Side-chain replacements in an antibody Fv against an actinomycete DNA-binding protein

The starting design is an antibody Fv, modelled with its heavy chain (HC) and light chain (LC) against a DNA-binding protein from Actinomycetes.

Target sequence: MRTCVGCRKRELAAELIKMSARPDGDDGYVVVVDTAGNLPGRGAWLHPDQDCLATAIRRRAIARALRIAGSPDTTGVAEQLELLDGPSNRTGSNEHEHTVKSR

Starting design: VH: EVQLVESGAEVKKPGSSVKVSCKASGYTFTYYPIHWVRQAPGQGLEWMGGINTVFNTEYYAQKFQGRVTITADESTSTAYMELSSLRSEDTAVYYCARTDPNAFGAFGVWGQGTTVTVSS VL: QSALTQPASVSGSLGQSVTISCTGTSSDIGGYDSVSWYQQHPGKAPNLMIYEDKRLSGVSNRFSGSKSGNTASLTISGLQAEDEADYYCSSLTDSKERVFGGGTKLTVL

A model of the two together, with the target as the first chain:
């Protein structure tokens, strides 16, 4: 069982993706999907959807879970998640509603 | 160095299929999706579709739905695009492209292009 | 029939500035409200130059991007012969398709 860093629900690890940090030249980091689970350092676990990613970014939960400083670049994860919603899923949901709420 | 290297030029007859390969190197294949863009002679760029390399989930441009199949093989770091029922208007250069880490939705790395000629 | 409209051609003299426009509907520009620009020399693959108002690594500061409403602009200052190329704008639409403008041929006089 692992906890999604976005919504904080506990799930089987198979229901989540593992994210890991990679250095980005100088003092920055990029976040990548760690499919083999073998990258060094701490991992962060996330539901593979844009809502959980956005919540994790807003809460700064990714950097904290990975034990890295700053605001890491999450573009690669966001782009992989963008391709998960095929045309058959567009008409049946309110995916364009605001998912980020005031607490 | 990040590179995308495509398979060689193809000459095809109308009604046949073509499959172009795109081998990625210099980065871990599952970090970014792969897309396909074509360009007919003297014409502009036209997006065909892309593939999520984490889950192998593809998404196609409406124009190509039903004729294009995009696949990926992590073990060889290679993506493929197959276009069926070829017509003369499918004569084009076919590029694979990877998204850029600093530009969401934009293509920072391109293959050299594969020329496909469809003639009878 | 491009979702994004660009002029077919623009021209300018060495050392001058030129601006290339790119206009679409709100849905073709998409909810990310982002336009990117590619340079393509003859026989070569496109090269990503600009994302919104940011230059990609290695891109000369003579290139700049801006957007107002549904019109994006690429401005090239201090024109050089090597800037002669085709230029394409691109966006991610509300329907999750990538679209390109029809392209603009820049001629340096």
């Amino acid at each position: 069982m692992r906890t999604c860093v976005g919504c904080r629900k506990r799930e089987l690890a198979a229901e989540l993706i593992k994210m890991s940090a990679r250095p980005d030249g100088d003092d920055g980091y990029v976040v990548v999907v760690d499919t083999a689970g073998n990258l060094p350092g701490r991992g962060a676990w996330l539901h593979p959807d844009q809502d959980c990613l956005a919540t994790a970014i807003r809460r700064r939960a990714i950097a904290r879970a990975l034990r890295i400083a700053g605001s890491p670049d999450t573009t690669g994860v966001a782009e992989q998640l963008e391709l998960l919603d095929g045309p058959s899923n567009r008409t049946g949901s309110n995916e364009h509603e605001h998912t980020v709420k005031s607490r | 160095e990040v590179q995308l290297v495509e398979s060689g030029a193809e000459v095809k007859k109308p009604g046949s299929s073509v499959k172009v390969s795109c081998k990625a190197s210099g980065y871990t294949f599952t970090y970014y999706p792969i897309h396909w863009v074509r360009q007919a002679p003297g014409q502009g760029l036209e997006w065909m579709g892309g593939i999520n390399t984490v889950f192998n989930t593809e998404y196609y441009a409406q124009k190509f739905q039903g004729r294009v199949t995009i696949t990926a093989d992590e073990s060889t770091s290679t993506a493929y695009m197959e276009l069926s029922s070829l017509r003369s208007e499918d004569t084009a250069v076919y590029y694979c492209a990877r998204t850029d880490p600093n530009a969401f939705g934009a293509f920072g790395v391109w293959g050299q292009g594969t020329t496909v000629t469809v003639s009878s | 029939q491009s979702a994004l409209t660009q002029p077919a051609s623009v021209s300018g003299s060495l050392g001058q500035s030129v601006t290339i426009s790119c206009t679409g509907t709100s849905s073709d520009i998409g909810g990310y409200d982002s336009v990117s620009w590619y340079q393509q020399h003859p026989g070569k693959a496109p090269n990503l130059m600009i994302y919104e108002d940011k230059r990609l690594s290695g891109v000369s500061n003579r290139f700049s991007g801006s957007k107002s409403g549904n019109t994006a602009s690429l401005t090239i200052s201090g024109l050089q012969a090597e800037d002669e190329a085709d230029y394409y704008c691109s966006s991610l639409t509300d329907s999750k398709e990538r679209v390109f403008g029809g392209g603009t041929k820049l001629t340096v006089l």

All structures here are computed, and each outcome is a prediction about binding rather than a measurement. Numbering is sequential along each chain. Antibody residues carry HC or LC, and all others belong to the target.

The Fv sits mainly on the target helix running from T75 to D85. HC P33 lies against E79, Q80 and L83, while CDR-H2 hydrogen-bonds to Q80 and covers the hydrophobic I17, V33 and L84. CDR-H3 meets the helix between T75 and E82, and the light chain also reaches E82. Each variant is made from, and compared with, the best design so far, called the template.

1. HC Y31T, in CDR-H1, is expected to leave affinity about the same. Threonine keeps the tyrosine's contact with target V32, and the Fv shifts, gaining hydrogen bonds from HC T30 to the V33 backbone and from the HC Y32 backbone to Q80. These may compensate for the missing ring. The template keeps tyrosine.

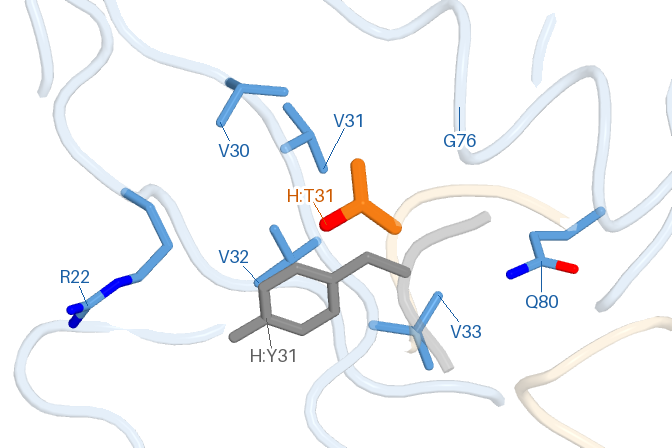
HC Y31T near target R22, V32, V33 and Q80, with the old side chain gray, the new one orange and target residues blue. Only one of the repeated predictions is pictured each time, with dashes for its possible hydrogen bonds; the description keeps to bonds found in a majority of the models.

2. LC R98N, in CDR-L3, is expected to reduce affinity. The arginine only grazes target L83, yet with asparagine the Fv cannot be placed reliably. That marginal contact does not explain the result, although a positive charge may be useful facing an acidic helix. Arginine stays.

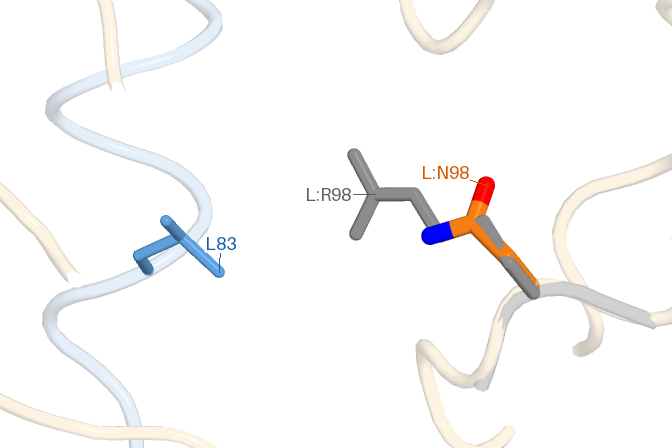
LC R98N overlaid on the template's pose, with target L83.

3. HC T53R, in CDR-H2, is expected to reduce affinity greatly and is set aside. Threonine hydrogen-bonds to target Q80 through both backbone and side chain, whereas the arginine variant has no dependable pose. A long, charged side chain probably cannot reproduce the close fit of the small hydroxyl group.

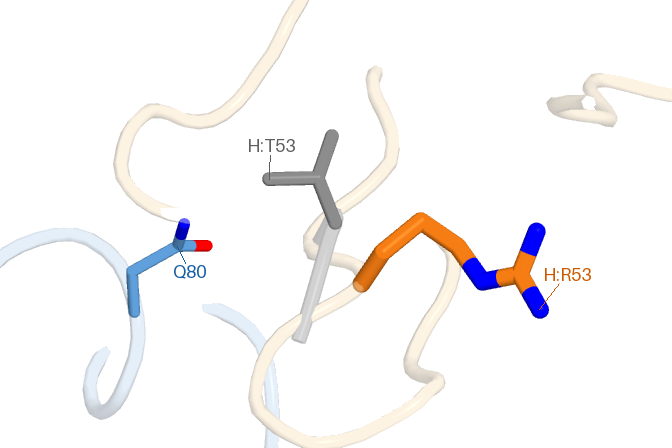
HC T53R overlaid on the template's pose, with target Q80.

4. HC F104R, in CDR-H3, is expected to enhance affinity and joins the template. Phenylalanine rests against target T75, A78, E79 and E82; arginine keeps A78 and E79 and forms a salt bridge with E82. As the Fv shifts, the HC N102 backbone bonds to D73 and HC Y59 meets L83, while hydrogen bonds from HC P101 to T75 and LC Y32 to E82 disappear. A flexible polar side chain plausibly suits this acidic surface better than a phenyl ring, though the salt bridge is only one of several changes.

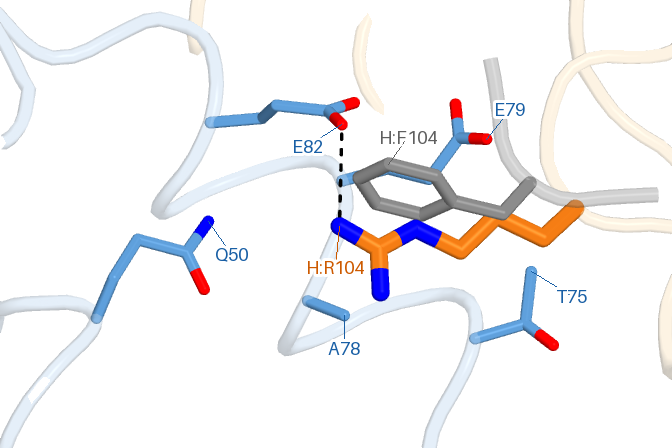
HC F104R with target Q50, T75, A78, E79 and E82.

5. HC F55Q, in CDR-H2, is expected to reduce affinity sharply. The ring lies against target I17, P48 and L84, and with glutamine the placement of the Fv becomes uncertain. This phenylalanine has nonpolar partners, which an amide would probably cover poorly, and it remains in the template.

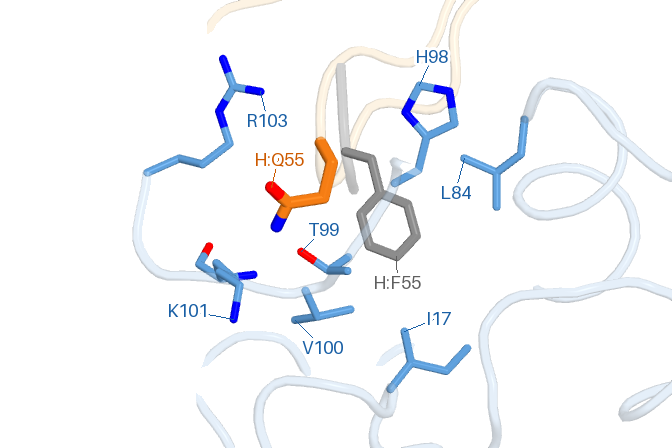
HC F55Q overlaid on the template's pose, with target residues including I17, L84 and V100.

6. HC N52A + LC S95D, in CDR-H2 and CDR-L3, is expected to enhance affinity, and both replacements are carried forward. Alanine gives up the asparagine's hydrogen bond to the target Q80 backbone but still touches Q80 and L83. Neither residue at LC 95 makes a lasting target contact. In the shifted pose, HC F55 reaches V33 and Q80, HC Y32 bonds to D73, and HC V54 leaves T35. The smaller alanine may let its loop settle more snugly, but neither replacement is tested alone, so the credit cannot be assigned.

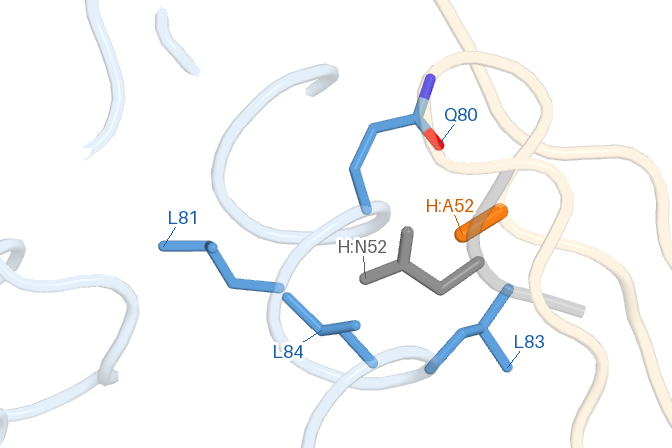
HC N52A with target Q80, L81, L83 and L84.

7. With HC I51F, in CDR-H2, affinity is expected to hold steady. Both side chains merely brush target L83, and neighbouring HC A52 loses its contact with Q80. The added bulk finds no new target surface to cover, and isoleucine is retained.

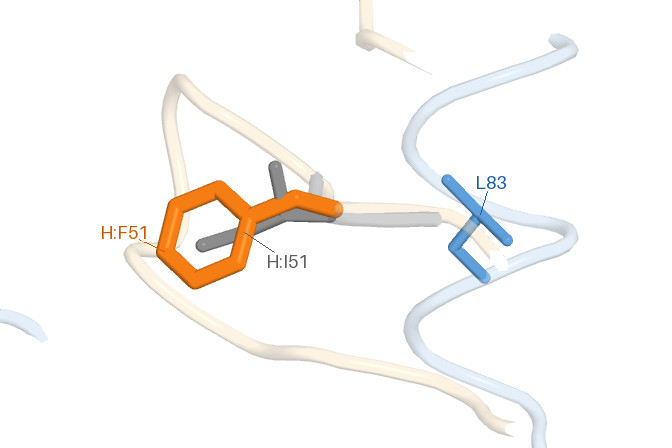
HC I51F with target L83.

8. HC Y31Q + HC P101H, in CDR-H1 and CDR-H3, is expected to reduce affinity, and neither replacement is kept. Tyrosine in this template touches target R22 and V32, but glutamine holds only V32. Histidine leans on D73, where proline only skimmed D73 and T75, and a shift brings LC K96 to P87. Losing the R22 contact or the proline's rigidity could be responsible; the pair does not separate them.

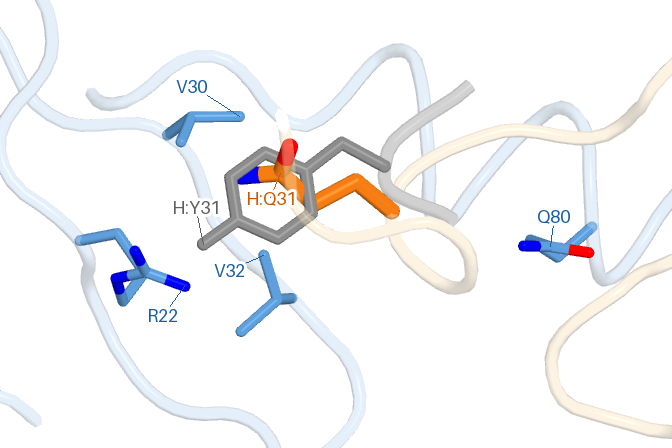
HC Y31Q with target R22, V30, V32 and Q80.

9. LC L92H, in CDR-L3, is expected to make little difference to affinity. Histidine turns a glancing contact with target E82 into a hydrogen bond, but the pose moves and HC Y32 loses its bond to D73. The gain and loss may cancel, and the template keeps leucine.

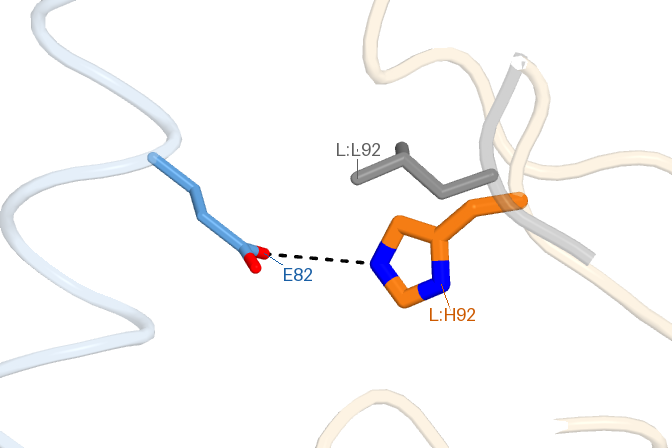
LC L92H with target E82.

10. HC P33I, in CDR-H1, is expected to reduce affinity greatly. Proline nestles against target E79, Q80 and L83 at the centre of the interface, and no trustworthy pose emerges with isoleucine. The site may need proline's compactness, its constraint on the backbone, or both. Proline stays.

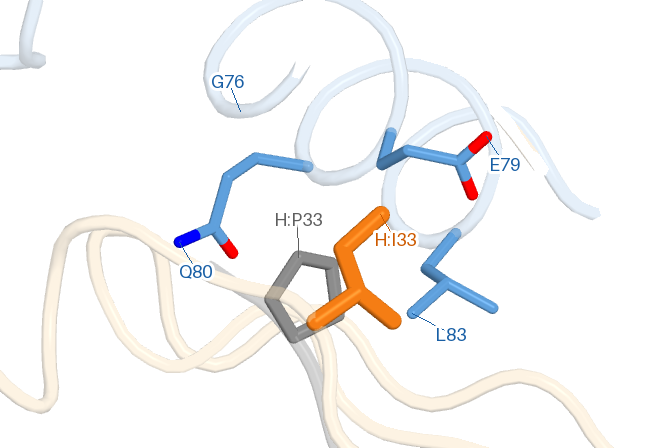
HC P33I overlaid on the template's pose, with target G76, E79, Q80 and L83.

11. HC R104Q is expected to leave affinity essentially unchanged. Arginine now bonds to target Q50, touches A78 and pairs with E82, whereas glutamine lies against T75 and E79. The salt bridge therefore appears dispensable, and the earlier gain over phenylalanine may owe more to polarity and flexibility than to charge. The template retains arginine.

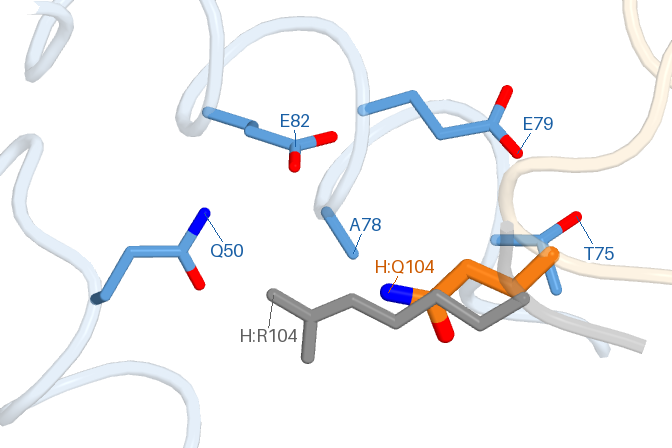
HC R104Q with target Q50, T75, A78, E79 and E82.

12. HC V54F, in CDR-H2, is expected to reduce affinity severely and is not adopted. Phenylalanine preserves the valine's contacts with target V33 and Q80, adding T35 and a backbone hydrogen bond to Q80. The Fv shifts and HC T99 bonds to E79, but HC F55 leaves V33 and HC Y32 loses its bond to D73. The larger ring may displace its neighbours, though the contacts do not account for so large a penalty.

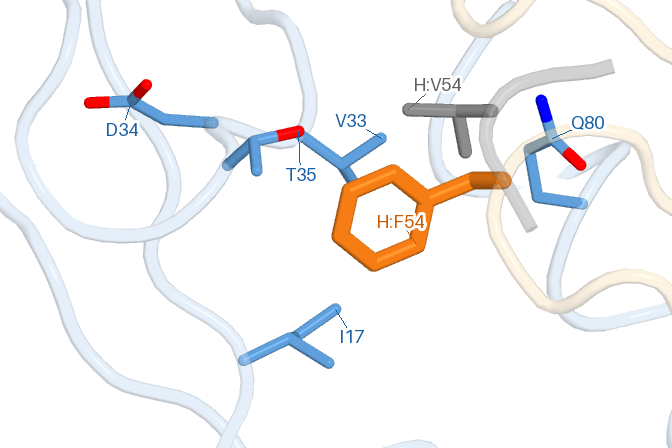
HC V54F with target I17, V33, T35 and Q80.

13. HC Y31K is expected to reduce affinity greatly. Lysine touches target V30 in place of R22 and V32. In the altered pose, HC Y32 loses its bond to D73, and HC R104 parts from Q50 and A78. Since neutral threonine is tolerated in the starting design, repulsion from R22 is a likelier cause than loss of the ring alone. Tyrosine remains.

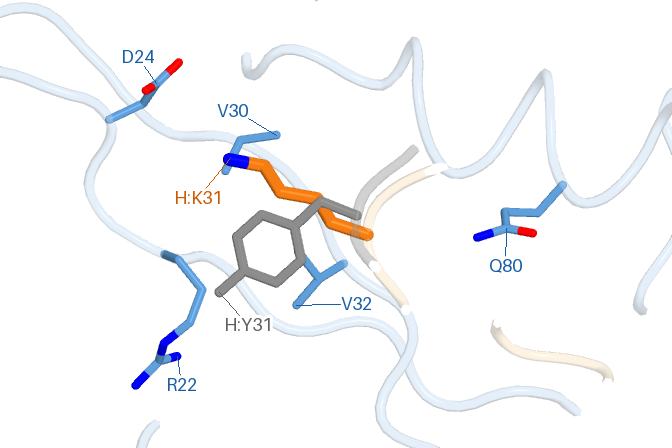
HC Y31K with target R22, D24, V30 and V32.

14. HC P33L is expected to reduce affinity steeply and is also left behind. As with isoleucine, the proline's fit against target E79, Q80 and L83 gives way to an uncertain placement. Both larger aliphatic residues fare alike, suggesting that hydrophobicity cannot substitute for proline's shape.

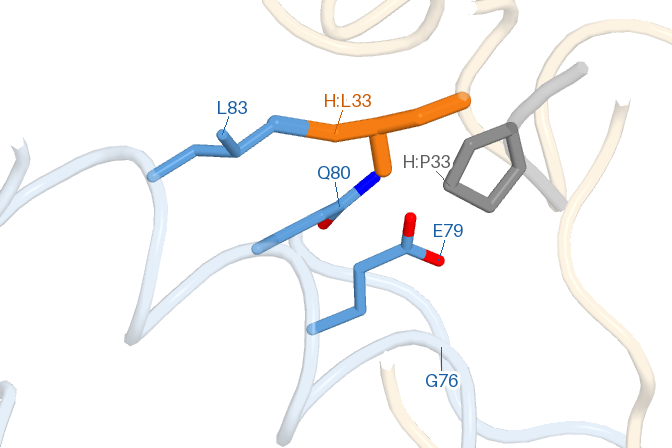
HC P33L with target G76, E79, Q80 and L83.

15. HC D100P, in CDR-H3, is expected to enhance affinity and enters the template. Aspartate and proline both scarcely reach target T75, and the gains appear elsewhere: HC H35 hydrogen-bonds to E79, the HC A103 backbone bonds to T75, and LC K96 meets E82. Proline may hold the loop in a favorable shape, and removing a negative charge may also help near this acidic surface.

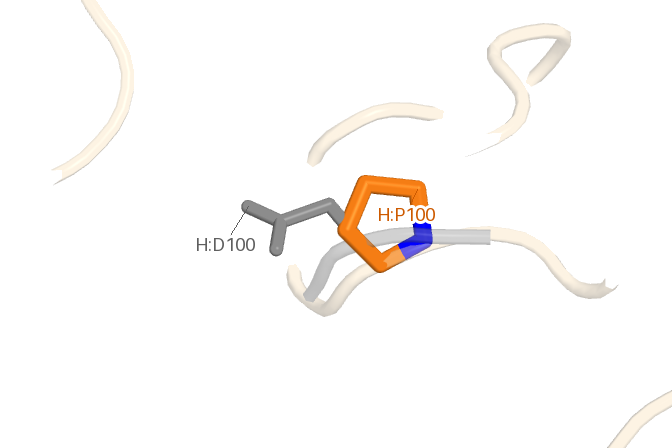
HC D100P, with no target residue near enough to be drawn.

16. HC A103N, further along CDR-H3, is expected to reduce affinity. The alanine's backbone hydrogen bond to target T75 dwindles to a faint contact, and HC Y31 loses a hydrogen bond to R22. The larger side chain probably disturbs how the loop presents its backbone, so alanine is kept.

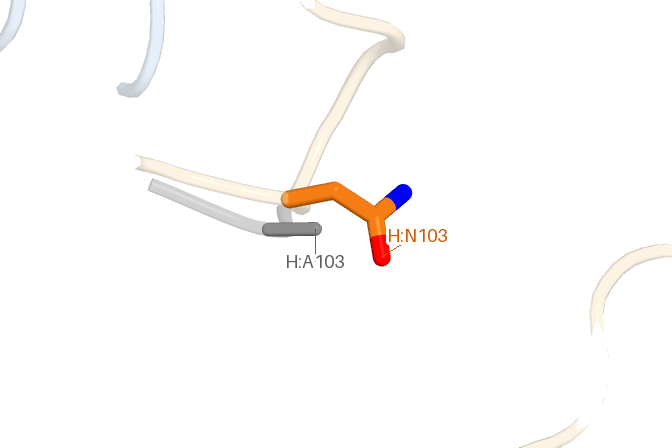
HC A103N, with no target residue near enough to be drawn.

17. For HC E58G, in CDR-H2, no appreciable change in affinity is expected. Glutamate hardly contacts target L83 and glycine has no consistent partner, although HC T99 gains a hydrogen bond to E79. The position seems peripheral, and the template is unchanged.

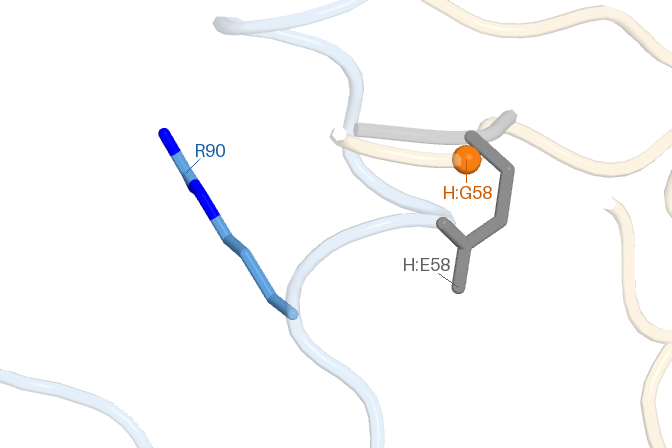
HC E58G with target R90.

The best design overall carries HC N52A + HC D100P + HC F104R + LC S95D, a combination expected to enhance affinity greatly over the starting design.

Final design: VH: EVQLVESGAEVKKPGSSVKVSCKASGYTFTYYPIHWVRQAPGQGLEWMGGIATVFNTEYYAQKFQGRVTITADESTSTAYMELSSLRSEDTAVYYCARTPPNARGAFGVWGQGTTVTVSS VL: QSALTQPASVSGSLGQSVTISCTGTSSDIGGYDSVSWYQQHPGKAPNLMIYEDKRLSGVSNRFSGSKSGNTASLTISGLQAEDEADYYCSSLTDDKERVFGGGTKLTVL

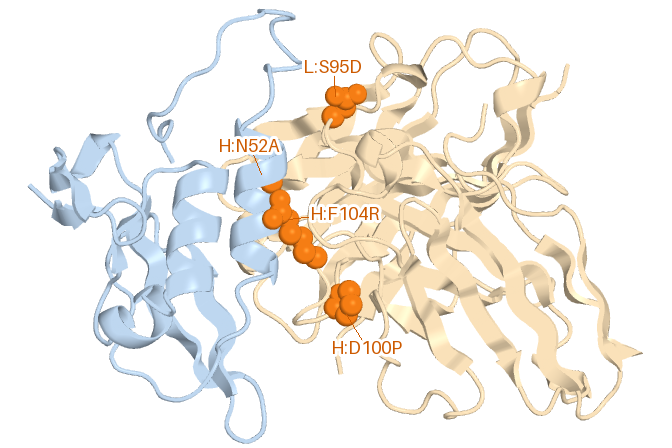
The whole final complex, with the target pale blue, the binder pale orange and side chains that differ from the start as orange spheres.

The predictions favor a binder that meets target Q80 and L83 with compact residues. That means proline at HC 33 and a hydrogen-bonding threonine at HC 53, with alanine at HC 52 supported only alongside LC S95D. Next to these, the hydrophobic patch of target I17, V33, L81 and L84 is best served by a modest valine at HC 54 and an aromatic ring at HC 55.

Around target D73, E79 and E82, they favor polar partners and a well-placed CDR-H3 backbone. Arginine or glutamine serves at HC 104, while proline at HC 100 and alanine at HC 103 accompany backbone hydrogen bonds to D73 and T75. Arginine is preferred at LC 98, where it forms salt bridges with E79 and E82 in the final model. At HC 31, tyrosine engages target R22 and V32.

The changes to avoid, by these predictions, are larger side chains at HC 33, HC 53, HC 54 and HC 103, a polar residue at HC 55, a positive charge at HC 31 and loss of LC R98. The replacements tried at HC 51, HC 58 and LC 92 are tolerated but bring no expected gain in affinity.